Target, a helix-turn-helix domain-containing protein from Marinifilum: MSKNEMIEASFIGSALFDANNVCMSVEQCAEFLGIHEKTVKNRIKTKDRNKKIIAEPHGKGWKIPKIQFVKEIVTKFEKQKENEGI

Starting binder, a nanobody: QVQLVESGGGLAQAGGSLRLSCAASGRTSNLNTMAWFRQPPGKEREFVAAGLTFVDYTYYADSVKGRFTISRDNAKNTVYLQMNSLKPEDTAVYYCAATARALGRRPEEFAYWGQGTQVTVSS

The two are predicted to dock like this:
């Protein structure tokens, strides 16, 4: 099992203990990613698979699963650490 | 709305071990990264270790890699820092910190802070 597969598999354990920490609102997602809420909304609506945020309608807003971001944020963070080390 | 309380600090000999704990209470469901920072005497606060709260991903400052281990007990909303092979240069006030942001290493990225716990390592 790859490192990323092990990281993603650990999400199941966290979800079992805190189901409220599985998904985010648009506001929470914006804070989580460090981007504007408008950018989150635009990415929910985009047809570009590489930028698309998967979300489910929830009331008048959105329910955004955290798991979809794990590979992207870890990969970007690891690359930034490598560049700083050089 | 979030309170962080550190414990487990104290005196240690070089080569010894200590285990710090950080208990989180209040509205903890929005906390996505928890971290340890330290402030050595006369120096600025520096990053030690951190991890995501919703997946098993941890990261460390180079100075502590292989000696320190961060872990989390989800049932207790508690994060630990196991400090092994302690050195006098590990002497500092250790702070627990938390943020809703995914990942972080700089103090300004963390919204919540504990009171700090003193760790002193003698020769």
């Amino acid at each position: 099992m790859s490192k990323n597969e092990m990281i993603e598999a650990s999400f199941i354990g966290s979800a079992l203990f805190d189901a409220n920490n599985v998904c985010m609102s648009v506001e929470q997602c914006a804070e989580f990613l460090g981007i504007h809420e408008k950018t989150v909304k635009n990415r929910i609506k985009t047809k570009d698979r590489n930028k698309k945020i998967i979300a489910e309608p929830h009331g008048k807003g959105w329910k955004i699963p955290k798991i979809q971001f794990v590979k992207e944020i870890v990969t970007k963070f690891e690359k930034q650490k490598e560049n700083e080390g050089i | 709305q979030v309170q962080l309380v550190e414990s487990g600090g104290g005196l240690a000999q070089a080569g010894g071990s200590l285990r710090l704990s950080c208990a989180a209470s209040g509205r903890t469901s929005n906390l996505n990264t928890m971290a340890w920072f330290r402030q050595p005497p006369g120096k600025e606060r520096e990053f030690v270790a951190a991890g995501l709260t919703f997946v098993d991903y941890t990261y460390y400052a180079d100075s502590v890699k292989g000696r320190f281990t961060i872990s989390r007990d989800n049932a207790k909303n508690t994060v630990y820092l196991q400090m092994n092979s302690l050195k006098p240069e590990d002497t500092a006030v250790y702070y627990c910190a938390a943020t809703a942001r995914a990942l972080g290493r700089r103090p300004e990225e963390f919204a919540y802070w504990g009171q700090g716990t003193q760790v002193t390592v003698s020769s």

The site was largely helical, with the target's F32, V70, I73, V74 and F77 forming a hydrophobic surface among the charged E31, K66, E78 and K81. The binder reached it with all three CDR loops, chiefly CDR2 and CDR3. Numbering is sequential along each chain, not by an antibody scheme. Every structure and outcome here was computed rather than measured.

## Step 1: R105L

The binder's R105, in CDR3, lay against target F77. For the R105L variant, predicted binding was stronger than the starting design's, making it the running best.

L105 kept that contact and added a backbone hydrogen bond to target Q80. The pose shifted, bringing binder L52 onto target I73 and F77. A compact hydrophobic group probably suited the aromatic ring better than a long, charged one.

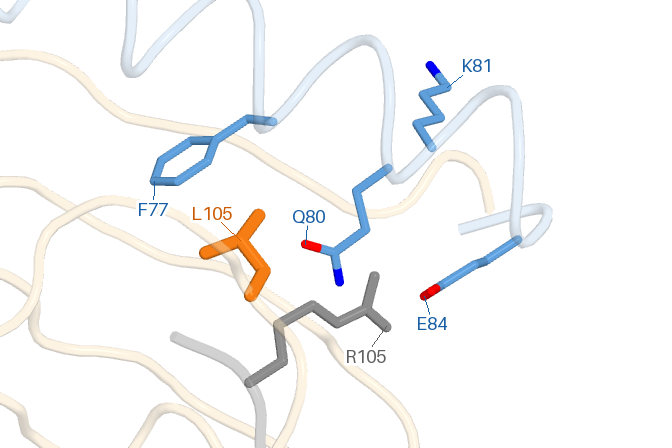
R105L beside target F77, Q80, K81 and E84, with the old side chain gray, the new one orange and target residues blue. These views use one predicted model apiece and draw its polar contacts as dashes; a bond that most other predictions lack is treated as absent in the text.

## Step 2: F54Q

In CDR2, binder F54 packed against target F32 and K66. With F54Q, predicted affinity fell sharply.

No reliable binding arrangement emerged, so the new contacts were unknown. A polar amide was presumably a poor substitute for a ring on this nonpolar patch.

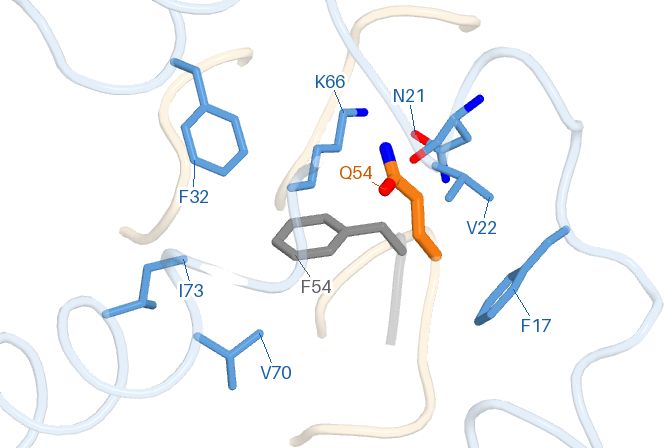
F54Q, overlaid on the earlier pose, near target F32, K66, V70 and I73.

## Step 3: L52F/V55Q

In CDR2, binder L52 touched target I73 and F77, and V55 touched target F11 and V70. In brief, the prediction for L52F/V55Q was much worse.

The binder docked differently, with F52 on target I67 and V70 and Q55 hydrogen-bonding to target V70, K71 and E72. Either substitution might have upset the original fit.

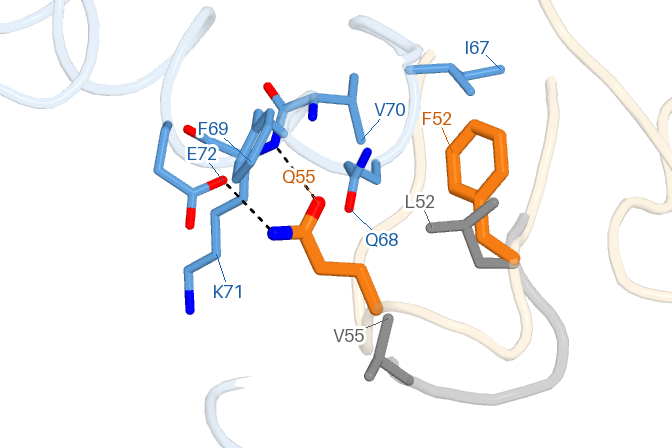
L52F/V55Q near target I67, V70, K71 and E72, with the old binder overlaid on the new pose.

## Step 4: N32L

The binder's N32, in CDR1, rested on target F32 and hydrogen-bonded to target K66. The N32L variant performed far worse than the running best in the model.

Leucine touched both residues but could not form the hydrogen bond, a likely cause of the drop. The pose also moved, separating binder F54 from target F32.

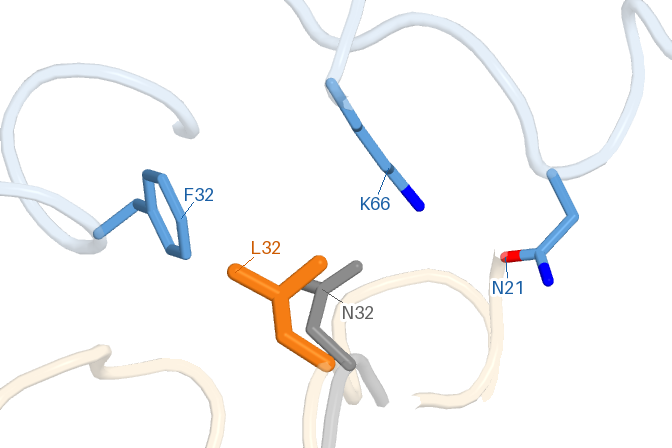
N32L beside target N21, F32 and K66.

## Step 5: L52F/D56S

Binder L52 sat on target I73 and F77, while D56, also in CDR2, grazed target S10. For L52F/D56S, expected binding was weaker than the running best's.

F52 only brushed target V70, I73 and V74, and S56 scarcely reached target S14. Poorer packing at position 52 was a plausible cause, though not an isolated one.

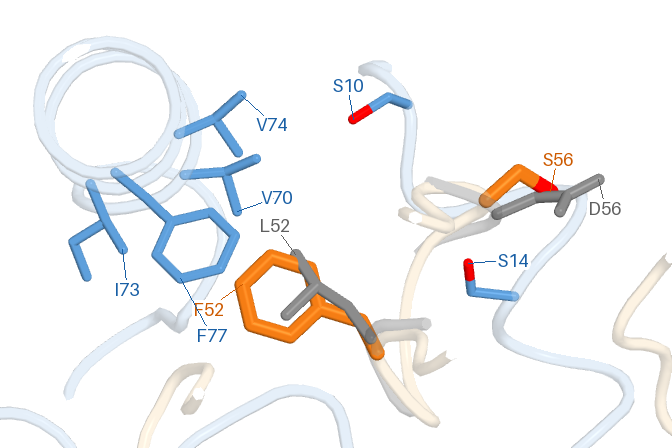
L52F/D56S near target S10, S14, V70, I73, V74 and F77.

## Step 6: N32I

Isoleucine next replaced binder N32, with its packing on target F32 and hydrogen bond to target K66. Modelled affinity fell, though less steeply than with leucine.

I32 also kept the packing and lost the bond. Both results suggested that the lysine needed a polar partner here.

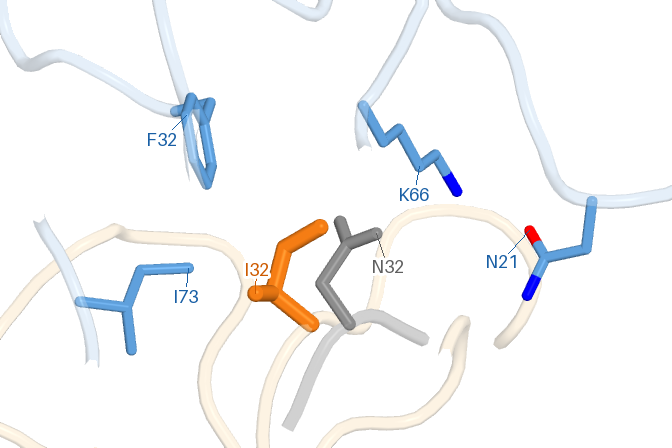
N32I beside target N21, F32, K66 and I73.

## Step 7: T53I/A100I

Binder T53, in CDR2, made a backbone hydrogen bond to target N21, and A100, in CDR3, touched target E31. The computed verdict on T53I/A100I was far worse.

I53 had no consistent target contact, while I100 stayed on E31. The lost bond or the extra bulk beside a charge could have been responsible.

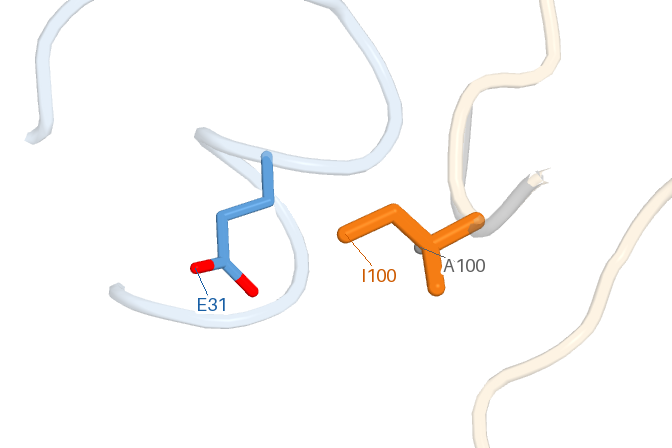
A100I beside target E31.

## Step 8: Y57H/Y59W

In CDR2, binder Y57 lay on target V74 and F77. Y59 touched target F77 and K81 and hydrogen-bonded to the F77 backbone. The Y57H/Y59W variant was predicted to outperform the running best and replaced it, carrying R105L forward.

H57 kept only V74, while W59 spanned target V74, F77 and E78 and hydrogen-bonded to E78. Binder L31 and N32 also gained hydrogen bonds to target N21. The broad indole may have covered the helix better, but neither substitution was tested alone.

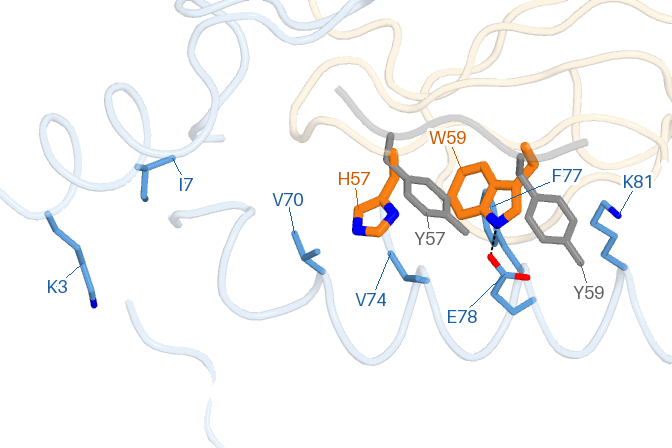
Y57H/Y59W near target V74, F77, E78 and K81.

## Step 9: G51D/L105Y

Binder G51, in CDR2, grazed target L16, and L105 packed on target F77 with a backbone bond to Q80. For G51D/L105Y, predicted binding was much weaker than the running best's.

D51 found no stable partner. Y105 reached target F77, Q80, E84 and I86 and hydrogen-bonded to E84, but the pose shifted and CDR1 lost its bonds to target N21. Either larger side chain could have displaced the binder.

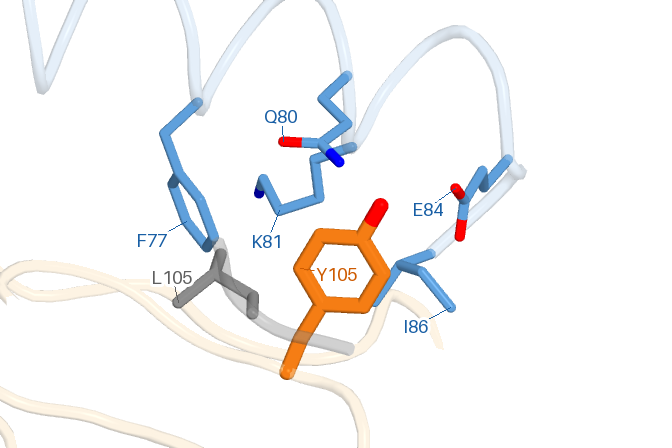
L105Y beside target F77, Q80, E84 and I86.

## Step 10: G51A/F54Y

Binder G51 lay at the edge of target L16, and F54 now nestled among target F32, K66, V70 and I73. With G51A/F54Y, computed affinity declined.

A51 made no lasting contact, and Y54 exchanged target I73 for N21. The hydroxyl may have drawn the ring toward polar surroundings, although the alanine could also have contributed.

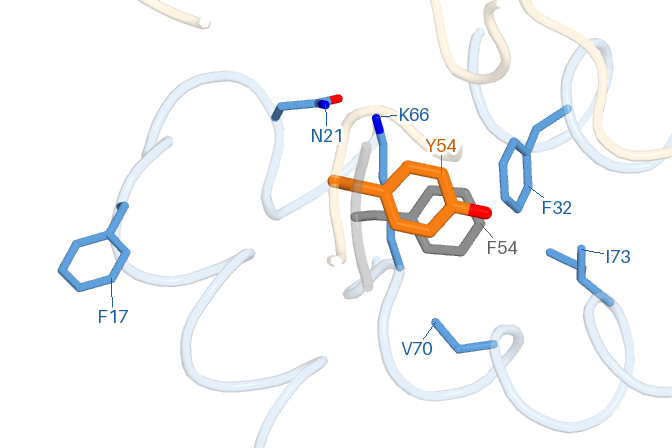
F54Y among target N21, F32, K66, V70 and I73.

## Step 11: G51H/L52I

Binder G51 barely reached target L16, and its neighbor L52 rested on target F77. G51H/L52I came out much worse in the prediction.

H51 held no target contact, I52 only skimmed F77, and the pose moved, breaking the backbone bond between binder T53 and target D18. Position 51 perhaps had little room for a side chain, though it never changed alone.

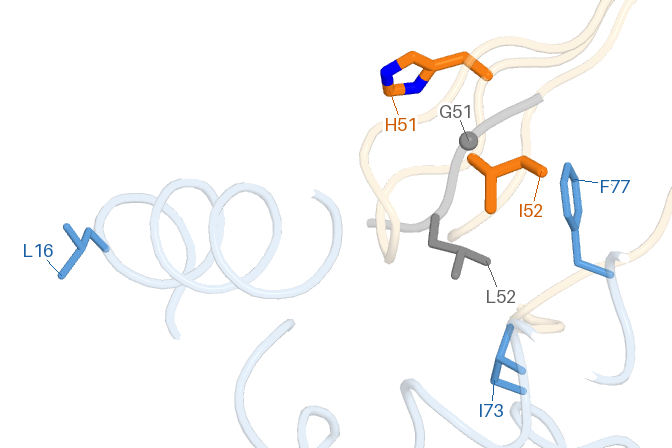
G51H/L52I near target L16, I73 and F77.

## Step 12: L105M

Binder L105 contacted target F77 and, through its backbone, Q80. The L105M variant was predicted to perform far worse than the running best.

M105 spread over target F77, Q80, K81 and I86 but lacked the backbone bond, and binder L52 left F77. Leucine's branched shape therefore seemed to matter beyond its hydrophobicity.

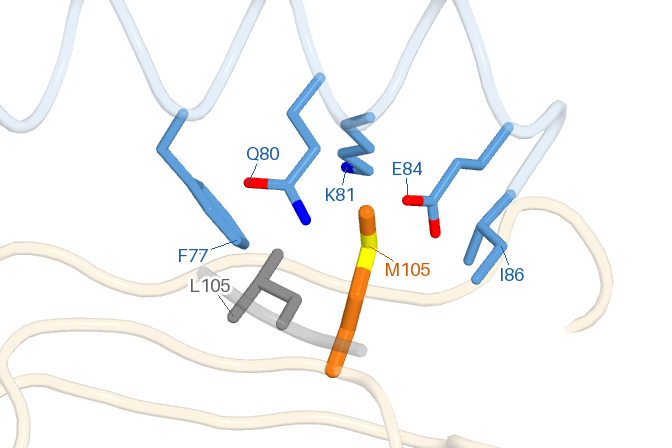
L105M beside target F77, Q80, K81 and I86.

## Step 13: W59Y/A102I

Binder W59 covered target V74, F77 and E78. In CDR3, A102 touched target F32 and I73, with a backbone bond to F32. For W59Y/A102I, expected binding was weaker than the running best's.

Y59 lost V74 and the hydrogen bond to E78, while I102 kept alanine's contacts and added target F77. Either lost coverage or crowding could have explained the decline.

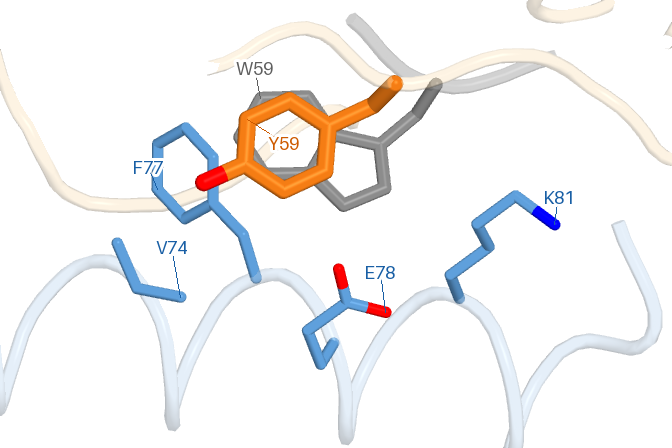
W59Y beside target V74, F77, E78 and K81.

## Step 14: H57F

Binder H57 leaned on target V74. With H57F, predicted affinity held steady, and the running best kept its histidine.

F57 touched target V70 as well as V74. Either ring apparently served this position.

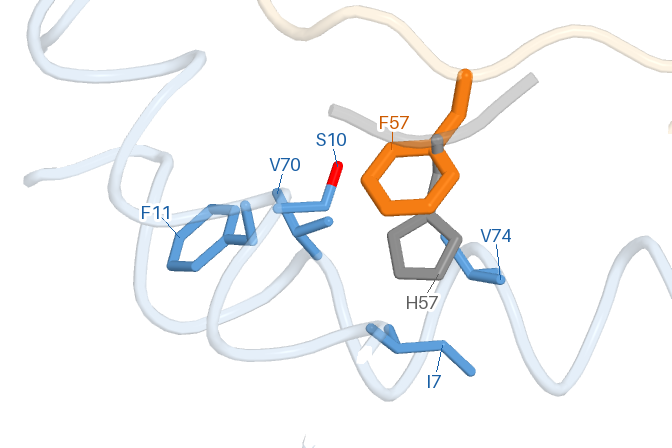
H57F near target V70 and V74.

## Step 15: L52W

Binder L52 packed against target F77. The model's assessment of L52W was far worse.

W52 settled on target V70, I73 and V74 instead, the pose shifted, and CDR1 lost its bonds to target N21. Together with the phenylalanine and isoleucine variants, this suggested a space fitted to leucine's size and shape.

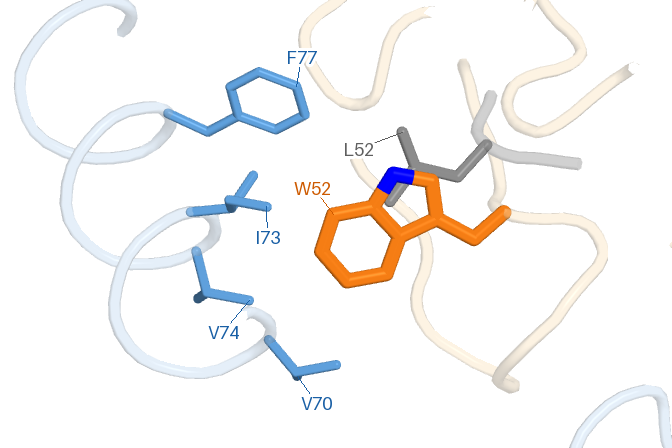
L52W among target V70, I73, V74 and F77.

## Step 16: W59V/G104T

Binder W59 lay across target V74, F77 and E78, while G104, in CDR3, brushed target F77 and Q80. In the model, W59V/G104T performed on par with the running best and was not adopted.

V59 kept only F77, and T104 remained peripheral. The pose shifted, and framework residue F47 of the binder moved onto F77 as L52 left it. This may have compensated, so tryptophan did not appear indispensable.

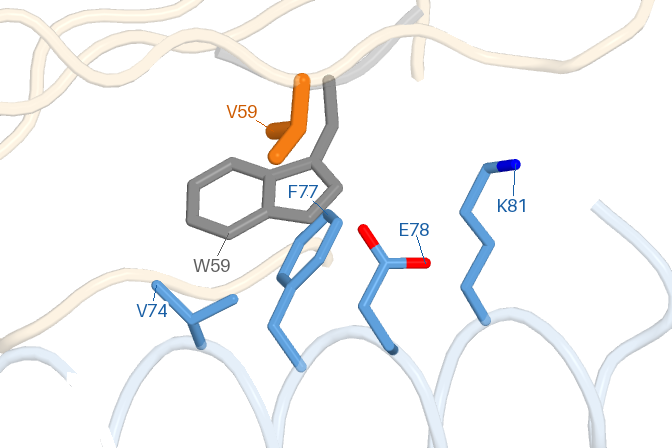
W59V near target V74, F77, E78 and K81.

## Step 17: A100D/R106I

In CDR3, binder A100 touched target E31, while R106 packed on target Q80 and E84 and formed a salt bridge with E84. For A100D/R106I, predicted binding was weaker than the running best's.

D100 put a negative charge beside E31, and I106 kept the packing without the salt bridge. Both electrostatic changes looked unfavorable, though their shares could not be separated.

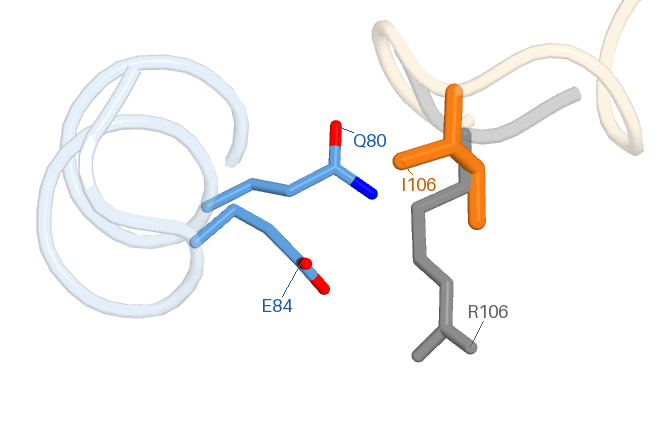
R106I beside target Q80 and E84.

## Step 18: L105Q

Glutamine replaced binder L105, which sat on target F77 and made a backbone bond to Q80. Modelled affinity dropped steeply.

Q105 only skimmed target F77 and I86, the pose moved, and CDR1 lost its bonds to target N21. The polar side chain probably could not reproduce leucine's fit against the ring.

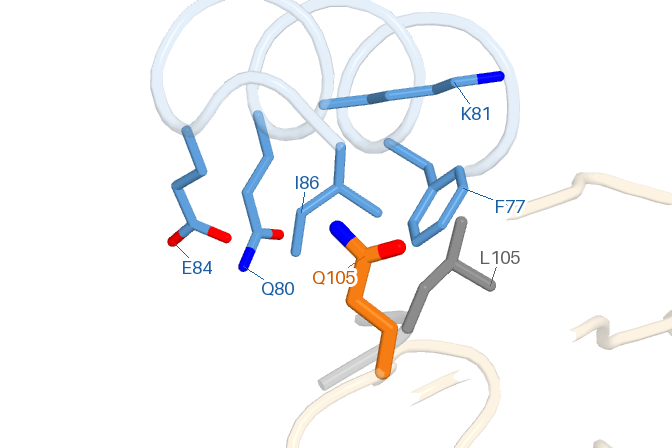
L105Q near target F77, Q80 and I86.

## The design and its site

The best design came from step 8 and carried Y57H/Y59W/R105L. It was predicted to bind far better than the start, with a confidently modelled interface.

Final sequence: QVQLVESGGGLAQAGGSLRLSCAASGRTSNLNTMAWFRQPPGKEREFVAAGLTFVDHTWYADSVKGRFTISRDNAKNTVYLQMNSLKPEDTAVYYCAATARALGLRPEEFAYWGQGTQVTVSS

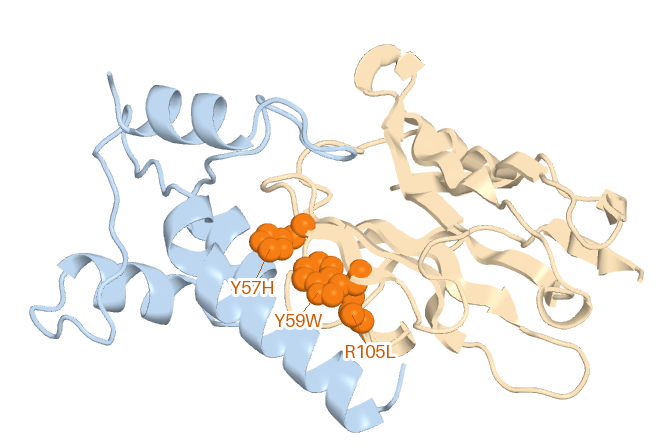
The final complex, with the target pale blue, the binder pale orange and the substituted side chains as orange spheres.

The predictions favored closely fitted hydrophobic side chains at the center: leucines at binder positions 52 and 105 against target F77, and phenylalanine at 54 among target F32, K66, V70 and I73. Binder positions 57 and 59 were more flexible. Histidine or phenylalanine served at 57, and tryptophan at 59 belonged to the best design, although valine matched it when paired with G104T.

Around this core, the predictions favored keeping binder N32 for its hydrogen bonds to target K66 and N21. With less certainty, since they changed only in pairs, they also favored binder T53 beside target D18 and N21, R106 opposite target E84, and small residues at 51, 100 and 102. They disfavored aromatic bulk at 52, glutamine at 54 or 105, methionine at 105, aliphatic replacements at 32, and probably a negative charge facing target E31. Touching more of the target did not by itself improve predicted binding.